The target was 8-oxo-dGTP diphosphatase from Bacteroidota.

Target sequence: MKNAIKVACAIIAIDHKFLVVQRSESMNLPLKWEFPGGKIELNETEEECVLREIEEELNIEVTLVKRLTSSFFEYPNIAIELIPFLANYEKGEIKLKEHKQYILLNKKELIRLDWADADLPIVKELQEL

Starting nanobody, numbered sequentially along the chain: QLQLVESGGGLVQPGGSLRLSCEASGFTFSKSDMGWYRQAPGKQRELVAFILSRGATYYADSVKGRFTISRDNAKNTVYLQMNSLRPEDTAIYYCAKEPSGRAGSGVGDAEYWGKGTPVTVSS

Computed backbone of the complex, before any changes:
């Protein structure tokens, strides 16, 4: 398997719904939906990465509940490991740094979104919990 | 205005070394992930290496152990040290600004590209 870039993301629960973000028109894979997160830095744990990225991307604080199964996806020139965490919203006003919009959806509604390919296995796992 | 200016390419014999530089402007370099890509004639552009804003590095298997990416935030510059060069390393090398935040399916599809610097490895 090719060397994979490690990316951590958060499945953030707010009032029994899940926070999902939409990629902007100017991003690659424009307008696809994804769980927010980012690339794991040197000397940073998966958990530290998720907390840092959620604060940077959304201006909120979360607590992590559970690591879910990694999704491995191979694109033409790169492979990624997408590492998902269930999280609870704690505080802060949602302010999007670069994403087009966010939506809060019930678990059952999640499958209807046009997800980035790497996120689909995570959505399916979440459906079974 | 966002700009990426590559330099340091040229003609080199197999086994030789080159050091590419990319000077960046028009964005907060110290908070940005940066990459090097290459495109050989008749082939698709491919990722060579990238470096995250806080120093984590990733390499394509074909260059691992021979190439080293680095950055100097004081000079807004990213470098690619290329050692043990081979004819198959011949390509135009592009500096790129990577998407911030979640890589998703788009890591390696940079959001902005430089004009490129040609590298030829030939006897």
């Amino acid at each position: 398997m090719k060397n994979a870039i490690k990316v951590a993301c958060a499945i953030i629960a707010i009032d029994h719904k899940f926070l999902v973000v939409q990629r902007s028109e100017s991003m690659n894979l424009p307008l696809k939906w994804e769980f927010p997160g980012g690339k794991i830095e040197l000397n940073e744990t998966e958990e530290e990465c998720v907390l840092r990225e959620i604060e940077e991307e959304l201006n909120i604080e979360v607590t992590l509940v559970k690591r879910l199964t990694s999704s491995f996806f191979e694109y033409p020139n790169i492979a990624i490991e997408l590492i998902p965490f269930l999280a609870n919203y704690e505080k802060g006003e949602i302010k999007l740094k670069e994403h087009k919009q966010y939506i809060l959806l019930n678990k059952k509604e999640l499958i209807r979104l046009d997800w980035a390919d790497a996120d689909l296995p995570i959505v399916k796992e979440l459906q079974e919990l | 205005q966002l700009q990426l200016v590559e330099s340091g390419g040229g003609l080199v014999q197999p086994g030789g070394s080159l050091r590419l530089s990319c000077e960046a402007s028009g964005f907060t370099f110290s908070k940005s992930d940066m990459g090097w890509y290459r495109q050989a004639p008749g082939k698709q552009r491919e990722l060579v290496a990238f470096i995250l804003s806080r120093g984590a590095t990733y390499y394509a298997d074909s260059v691992k152990g021979r190439f080293t990416i680095s950055r100097d935030n004081a000079k807004n510059t990213v470098y690619l040290q290329m050692n043990s060069l081979r004819p198959e390393d011949t390509a135009i090398y592009y500096c790129a600004k990577e998407p911030s935040g979640r890589a998703g399916s788009g890591v390696g599809d940079a959001e902005y590209w430089g004009k490129g610097t040609p590298v030829t490895v030939s006897s």

All structures and binding effects described here were predicted by computation, and none was measured.

The first variant introduced R54->W into CDR2 of the starting nanobody, the initial reference. R54 had formed a salt bridge with target E56 and lain against target E41, hydrogen-bonding to it through the backbone. The mutation was predicted to destabilize the complex severely and was discarded. No reliable binding pose emerged, so a poor match between the bulky indole and this largely acidic patch was only a possible explanation.

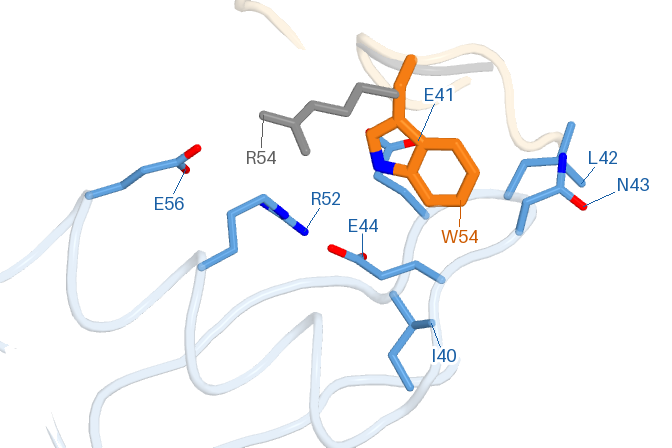
R54->W is overlaid on the earlier pose near target E41, R52 and E56, with the old side chain gray, the new one orange and target residues blue. Only one of the repeated predictions is pictured each time, with dashes for its possible hydrogen bonds; the text counts only contacts that most of the models share.

The next variant combined S53->Q in CDR2 with R102->M in CDR3. S53 had hydrogen-bonded to target E41, while R102 had formed salt bridges with target E34 and D119 and hydrogen bonds with the backbone of F35 and G37. The pair scored below the reference. Q53 kept only its backbone bond, and M102 made just glancing contacts. Removing a positive charge from an acidic pocket probably mattered, although the two effects were not separated.

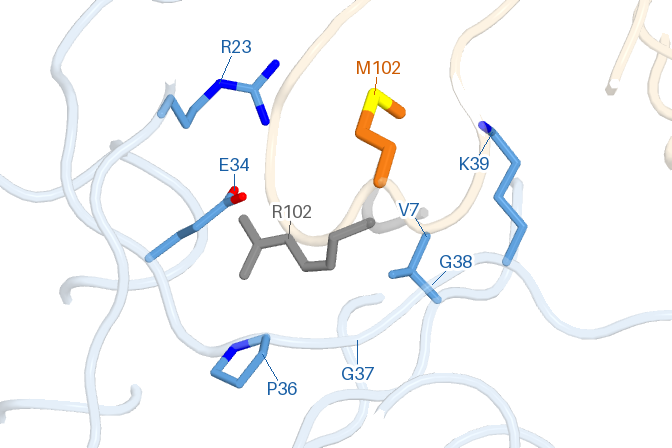
R102->M is shown among target V7, E34, G37 and K39.

In CDR3, S105->F replaced a serine that rested against target L29 and Y75. The mutation was predicted to be tolerated, with no clear gain, and the reference stood. The phenylalanine lay against target I5 and K39 instead, apparently exchanging one set of contacts for another of similar value.

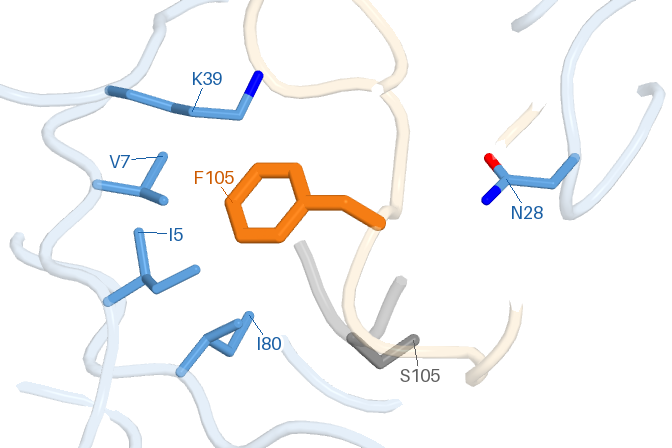
S105->F appears near target I5 and K39, with the old binder overlaid on the new pose.

The same serine was changed by S105->T, together with S100->G, which removed a hydroxyl bonded to target E98. This variant scored about level with the reference and was not adopted. Both new residues only grazed the target, suggesting that neither serine was essential in this setting.

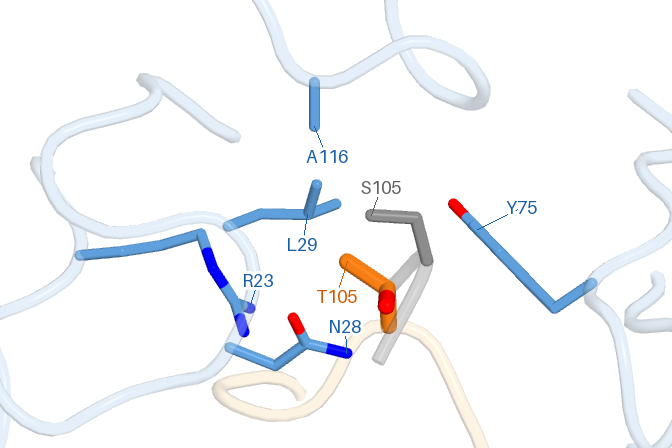
S105->T is shown beside target R23, N28, L29 and Y75.

Lysines were introduced by R54->K and G104->K. Binder R54 had paired with target E56, whereas G104 in CDR3 had scarcely reached target Y75 and I80. The combination was computed to be unfavorable. K54 preserved the contacts with target E41 but lost the salt bridge, and K104 leaned on target I80. Either the shorter reach of lysine at 54 or the added charge at 104 could have been responsible.

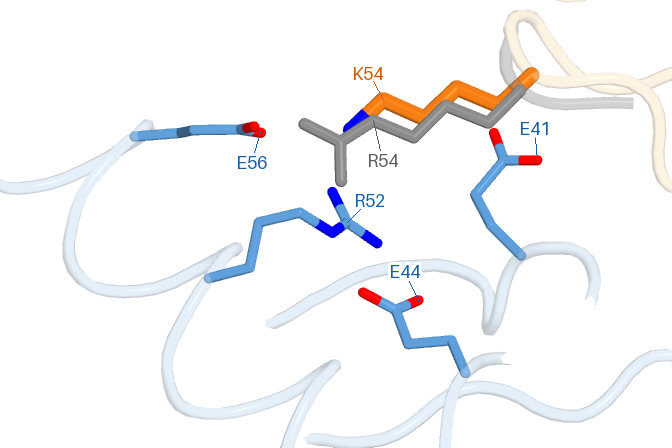
R54->K is shown with target E41, E44, R52 and E56.

Another variant paired P99->R with G104->D. The CDR3 proline had made a backbone hydrogen bond to target K39, and the glycine had offered little contact. These mutations were predicted to strengthen binding, and the variant became the reference. R99 retained the backbone bond, added hydrogen bonds to target S26 and lay against M27. D104 hydrogen-bonded to target Y75. The new polar contacts seemingly outweighed both the aspartate's proximity to target E34 and D119 and the loss of the bond between binder S100 and target E98.

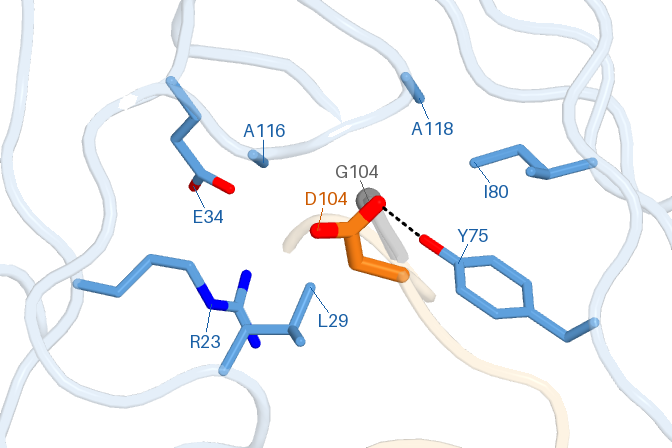
G104->D is shown among target L29, E34, Y75 and I80.

On this background, S105->G and V107->D altered two CDR3 residues that now only brushed target N28 and, for the serine, Y75. The pair was predicted to be advantageous and was carried forward. The backbone of G105 hydrogen-bonded to target Y75, and D107 to target N28. Farther away, framework D61 gained contacts with target K2 and N77. Glycine may have let the loop settle while aspartate supplied an acceptor that valine lacked, but neither was tested alone.

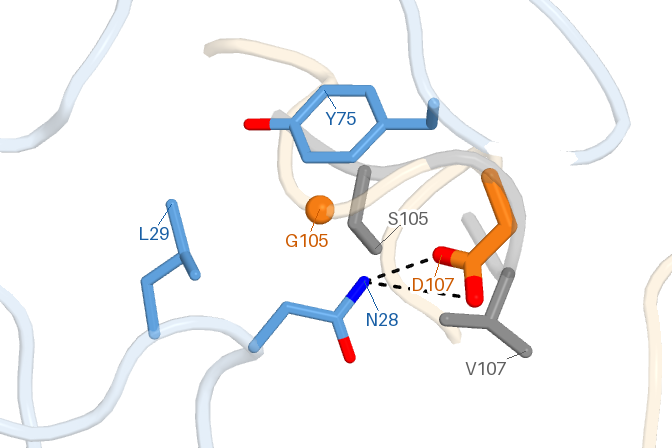
S105->G and V107->D appear beside target N28, L29 and Y75.

Positions 99 and 104 were then changed by R99->Y and D104->G. R99 had engaged target S26, M27 and K39, while D104 had bonded to target N28 and Y75 and nestled against L29 and I80. The variant scored far below the reference. Y99 still contacted target S26 and M27 but lacked the bond to K39, and G104 made only faint contacts. Binder L47 and D61 also lost interactions with target I78 and N77, respectively, so the disturbance seemed to spread beyond the loop.

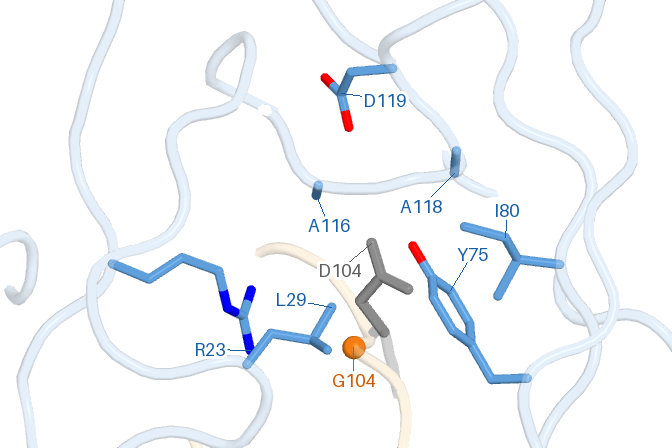
D104->G is shown with target R23, L29, Y75 and I80.

In CDR2, F50->L and L52->E replaced a phenylalanine lying against target I5 and K39 and a leucine lying against target K39 and E41. Together they were predicted to be highly damaging. The variant could not be placed on the target with confidence, leaving its contacts unknown. Plausibly, it lost nonpolar packing while bringing a negative charge too near target E41.

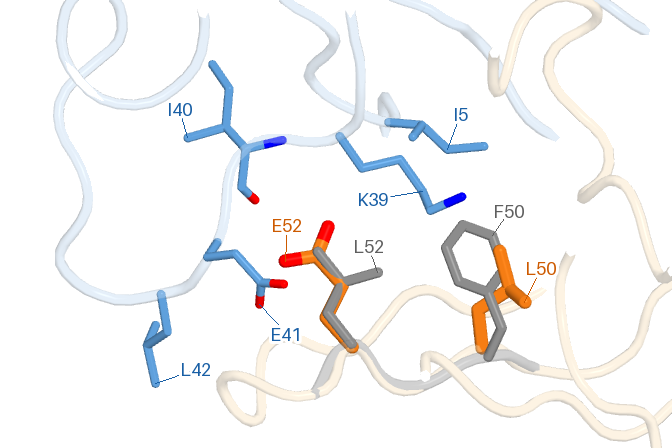
F50->L and L52->E are overlaid on the earlier pose near target I5, K39 and E41.

The single mutation A56->R lengthened a CDR2 side chain that had only skimmed target I40 and L42. It was predicted to stabilize the complex, and this variant became the reference. R56 hydrogen-bonded to the backbone of target I40 and E41 and rested on L42. Binder Y58 and Y59 gained hydrogen bonds to target K6 and N3, respectively, although binder F50 and D61 lost some contacts. Arginine probably suited the site because it could reach backbone carbonyls that alanine could not engage.

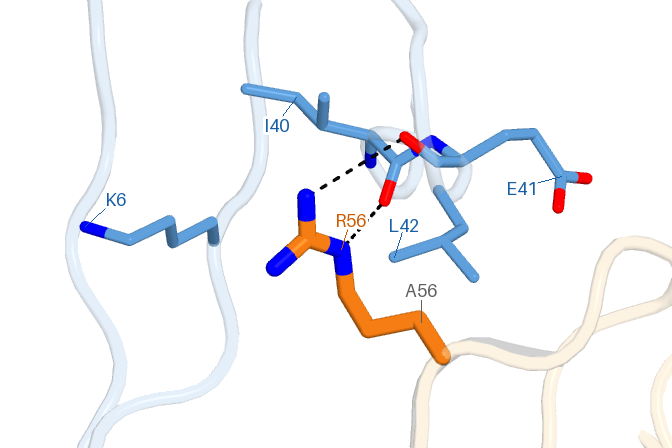
A56->R is shown beside target I40, E41 and L42.

Next, R99->F accompanied D104->G. The arginine had hydrogen-bonded to target S26 and K39, and the aspartate to target N28 and Y75. This pairing was predicted to weaken binding. F99 lay against target S26 and M27 without hydrogen bonds, and G104 hardly reached the target. Lost polar contacts offered a likely reason, though the share due to each position was unclear.

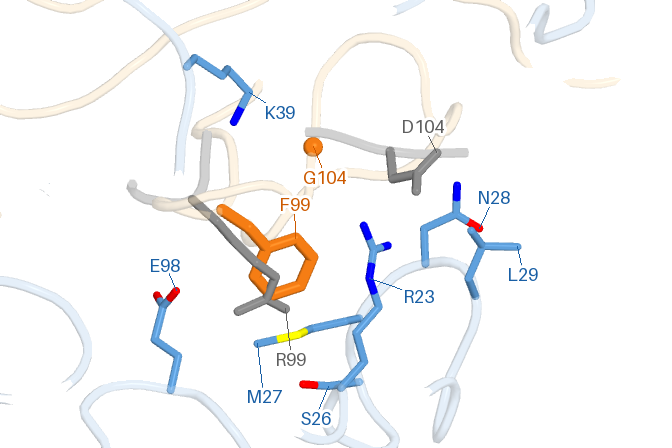
R99->F and D104->G appear with target S26, M27, N28 and K39.

R102->F exchanged the arginine that bridged target E34 and D119 and fitted against V7, G37 and L82. The mutation was computed to be strongly unfavorable. F102 kept the backbone bond to target G37 but lay against M27 and E98, and the salt bridge from binder D33 to target K39 disappeared. As with methionine earlier, a nonpolar side chain appeared unable to replace a charged hydrogen-bond donor in this pocket.

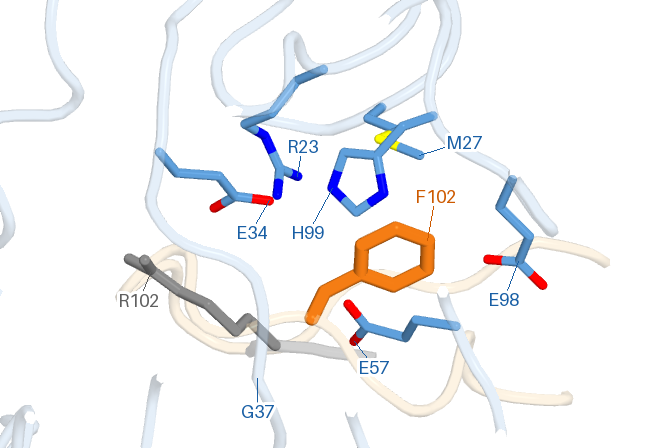
R102->F is shown among target M27, E34, G37 and E98.

Two side chains were removed by R54->G and D104->G. In this reference, R54 contacted target E41 without the earlier bridge to E56, and D104 contacted target N28, L29, Y75 and I80. The variant scored below the reference. Each glycine made only marginal contact, so lost packing and hydrogen bonds, perhaps with greater loop flexibility, could account for the result.

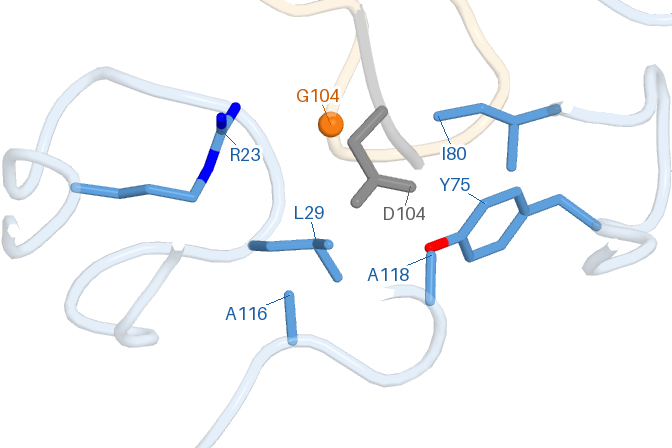
D104->G appears near target R23, L29, Y75 and I80.

Y58->L in CDR2 was combined with D109->W in CDR3. Y58 had covered target A4, I5 and I78 and bonded to the K6 backbone, while D109 had formed a salt bridge with target R23 and bonded to the N28 backbone. The pair was predicted to weaken binding greatly. L58 touched target N3 and I5, and W109 lay against target I5, K39 and I78. Nonpolar contact evidently did not make up for the lost polar interactions, even with new bonds elsewhere.

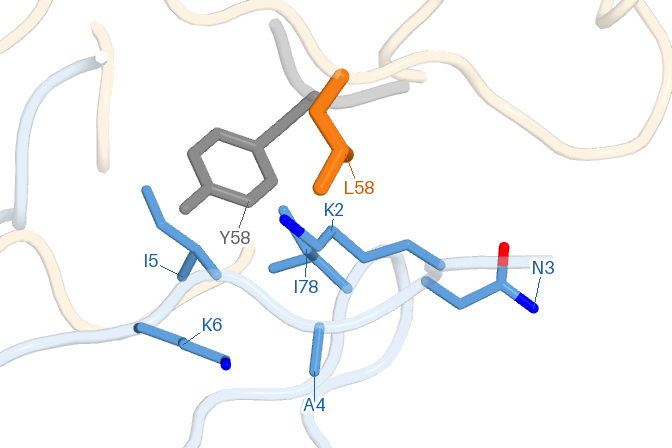
Y58->L is shown with target N3, A4, I5, K6 and I78.

Made alone, D104->G removed the side chain that bonded to target Y75 and rested against L29 and I80. It was predicted to destabilize the complex. G104 only brushed this region and lost the backbone bond to target N28. The variant isolated a contribution from the aspartate and suggested that its removal explained part of the cost in the earlier pairs containing this mutation.

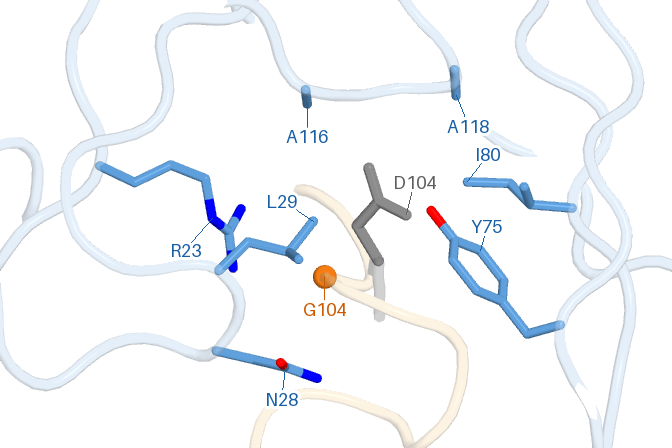
D104->G is shown beside target N28, L29, Y75 and I80.

S100->D and G105->L replaced a serine now hydrogen-bonded to target E57 and K97 and a glycine whose backbone bonded to target Y75. This variant scored far below the reference. D100 formed a salt bridge with target K97 but sat near the negative charge of E98. L105 contacted target I5 in place of Y75, and binder D104 lost its bond to target N28. Repulsion or loop rearrangement may have contributed, but bulk at 105 was not a sufficient explanation, since phenylalanine had been tolerated in the starting design.

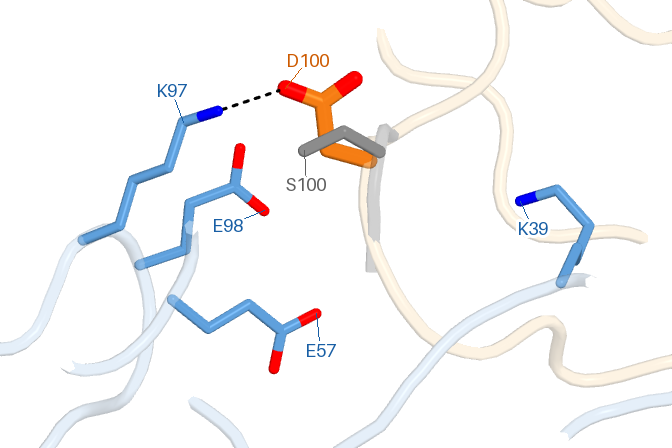
S100->D is shown among target K39, E57, K97 and E98.

The best design was the reference established by A56->R, which also carried P99->R, G104->D, S105->G and V107->D. It scored far above the starting nanobody, and its interface was predicted with confidence.

Final sequence: QLQLVESGGGLVQPGGSLRLSCEASGFTFSKSDMGWYRQAPGKQRELVAFILSRGRTYYADSVKGRFTISRDNAKNTVYLQMNSLRPEDTAIYYCAKERSGRADGGDGDAEYWGKGTPVTVSS

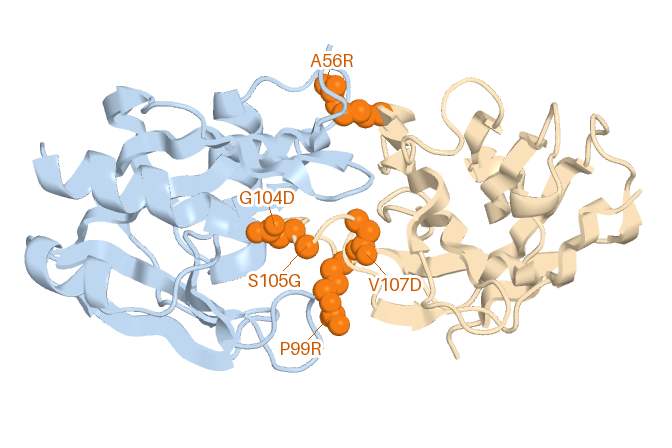
The final complex is shown with the target pale blue, the binder pale orange and the side chains that differ from the start as orange spheres.

Overall, the predictions favored a binder that met this target with well-placed polar groups, supported by packing. Single mutations gave the clearest evidence: arginine at 102 for the pocket formed by target E34 and D119, arginine at 56 for the backbone of target I40 and E41, and aspartate at 104 for target Y75 and N28. Evidence from pairs supported arginine at 99 beside target S26, glycine at 105 beside Y75, and aspartates at 107 and 109 near N28. It also favored keeping binder F50, L52 and Y58 against the surface around target I5 and K39.

The predictions disfavored nonpolar replacements for binder R102, tryptophan in place of R54, and glycine at 104. Less certainly, they argued against acidic residues at binder positions 52 and 100, near target E41 and E98. Charge alone was an incomplete guide, since binder D104 was favored despite lying near target D119. The more consistent preference was for residues that could reach a hydrogen-bonding partner while leaving the main existing anchors in place.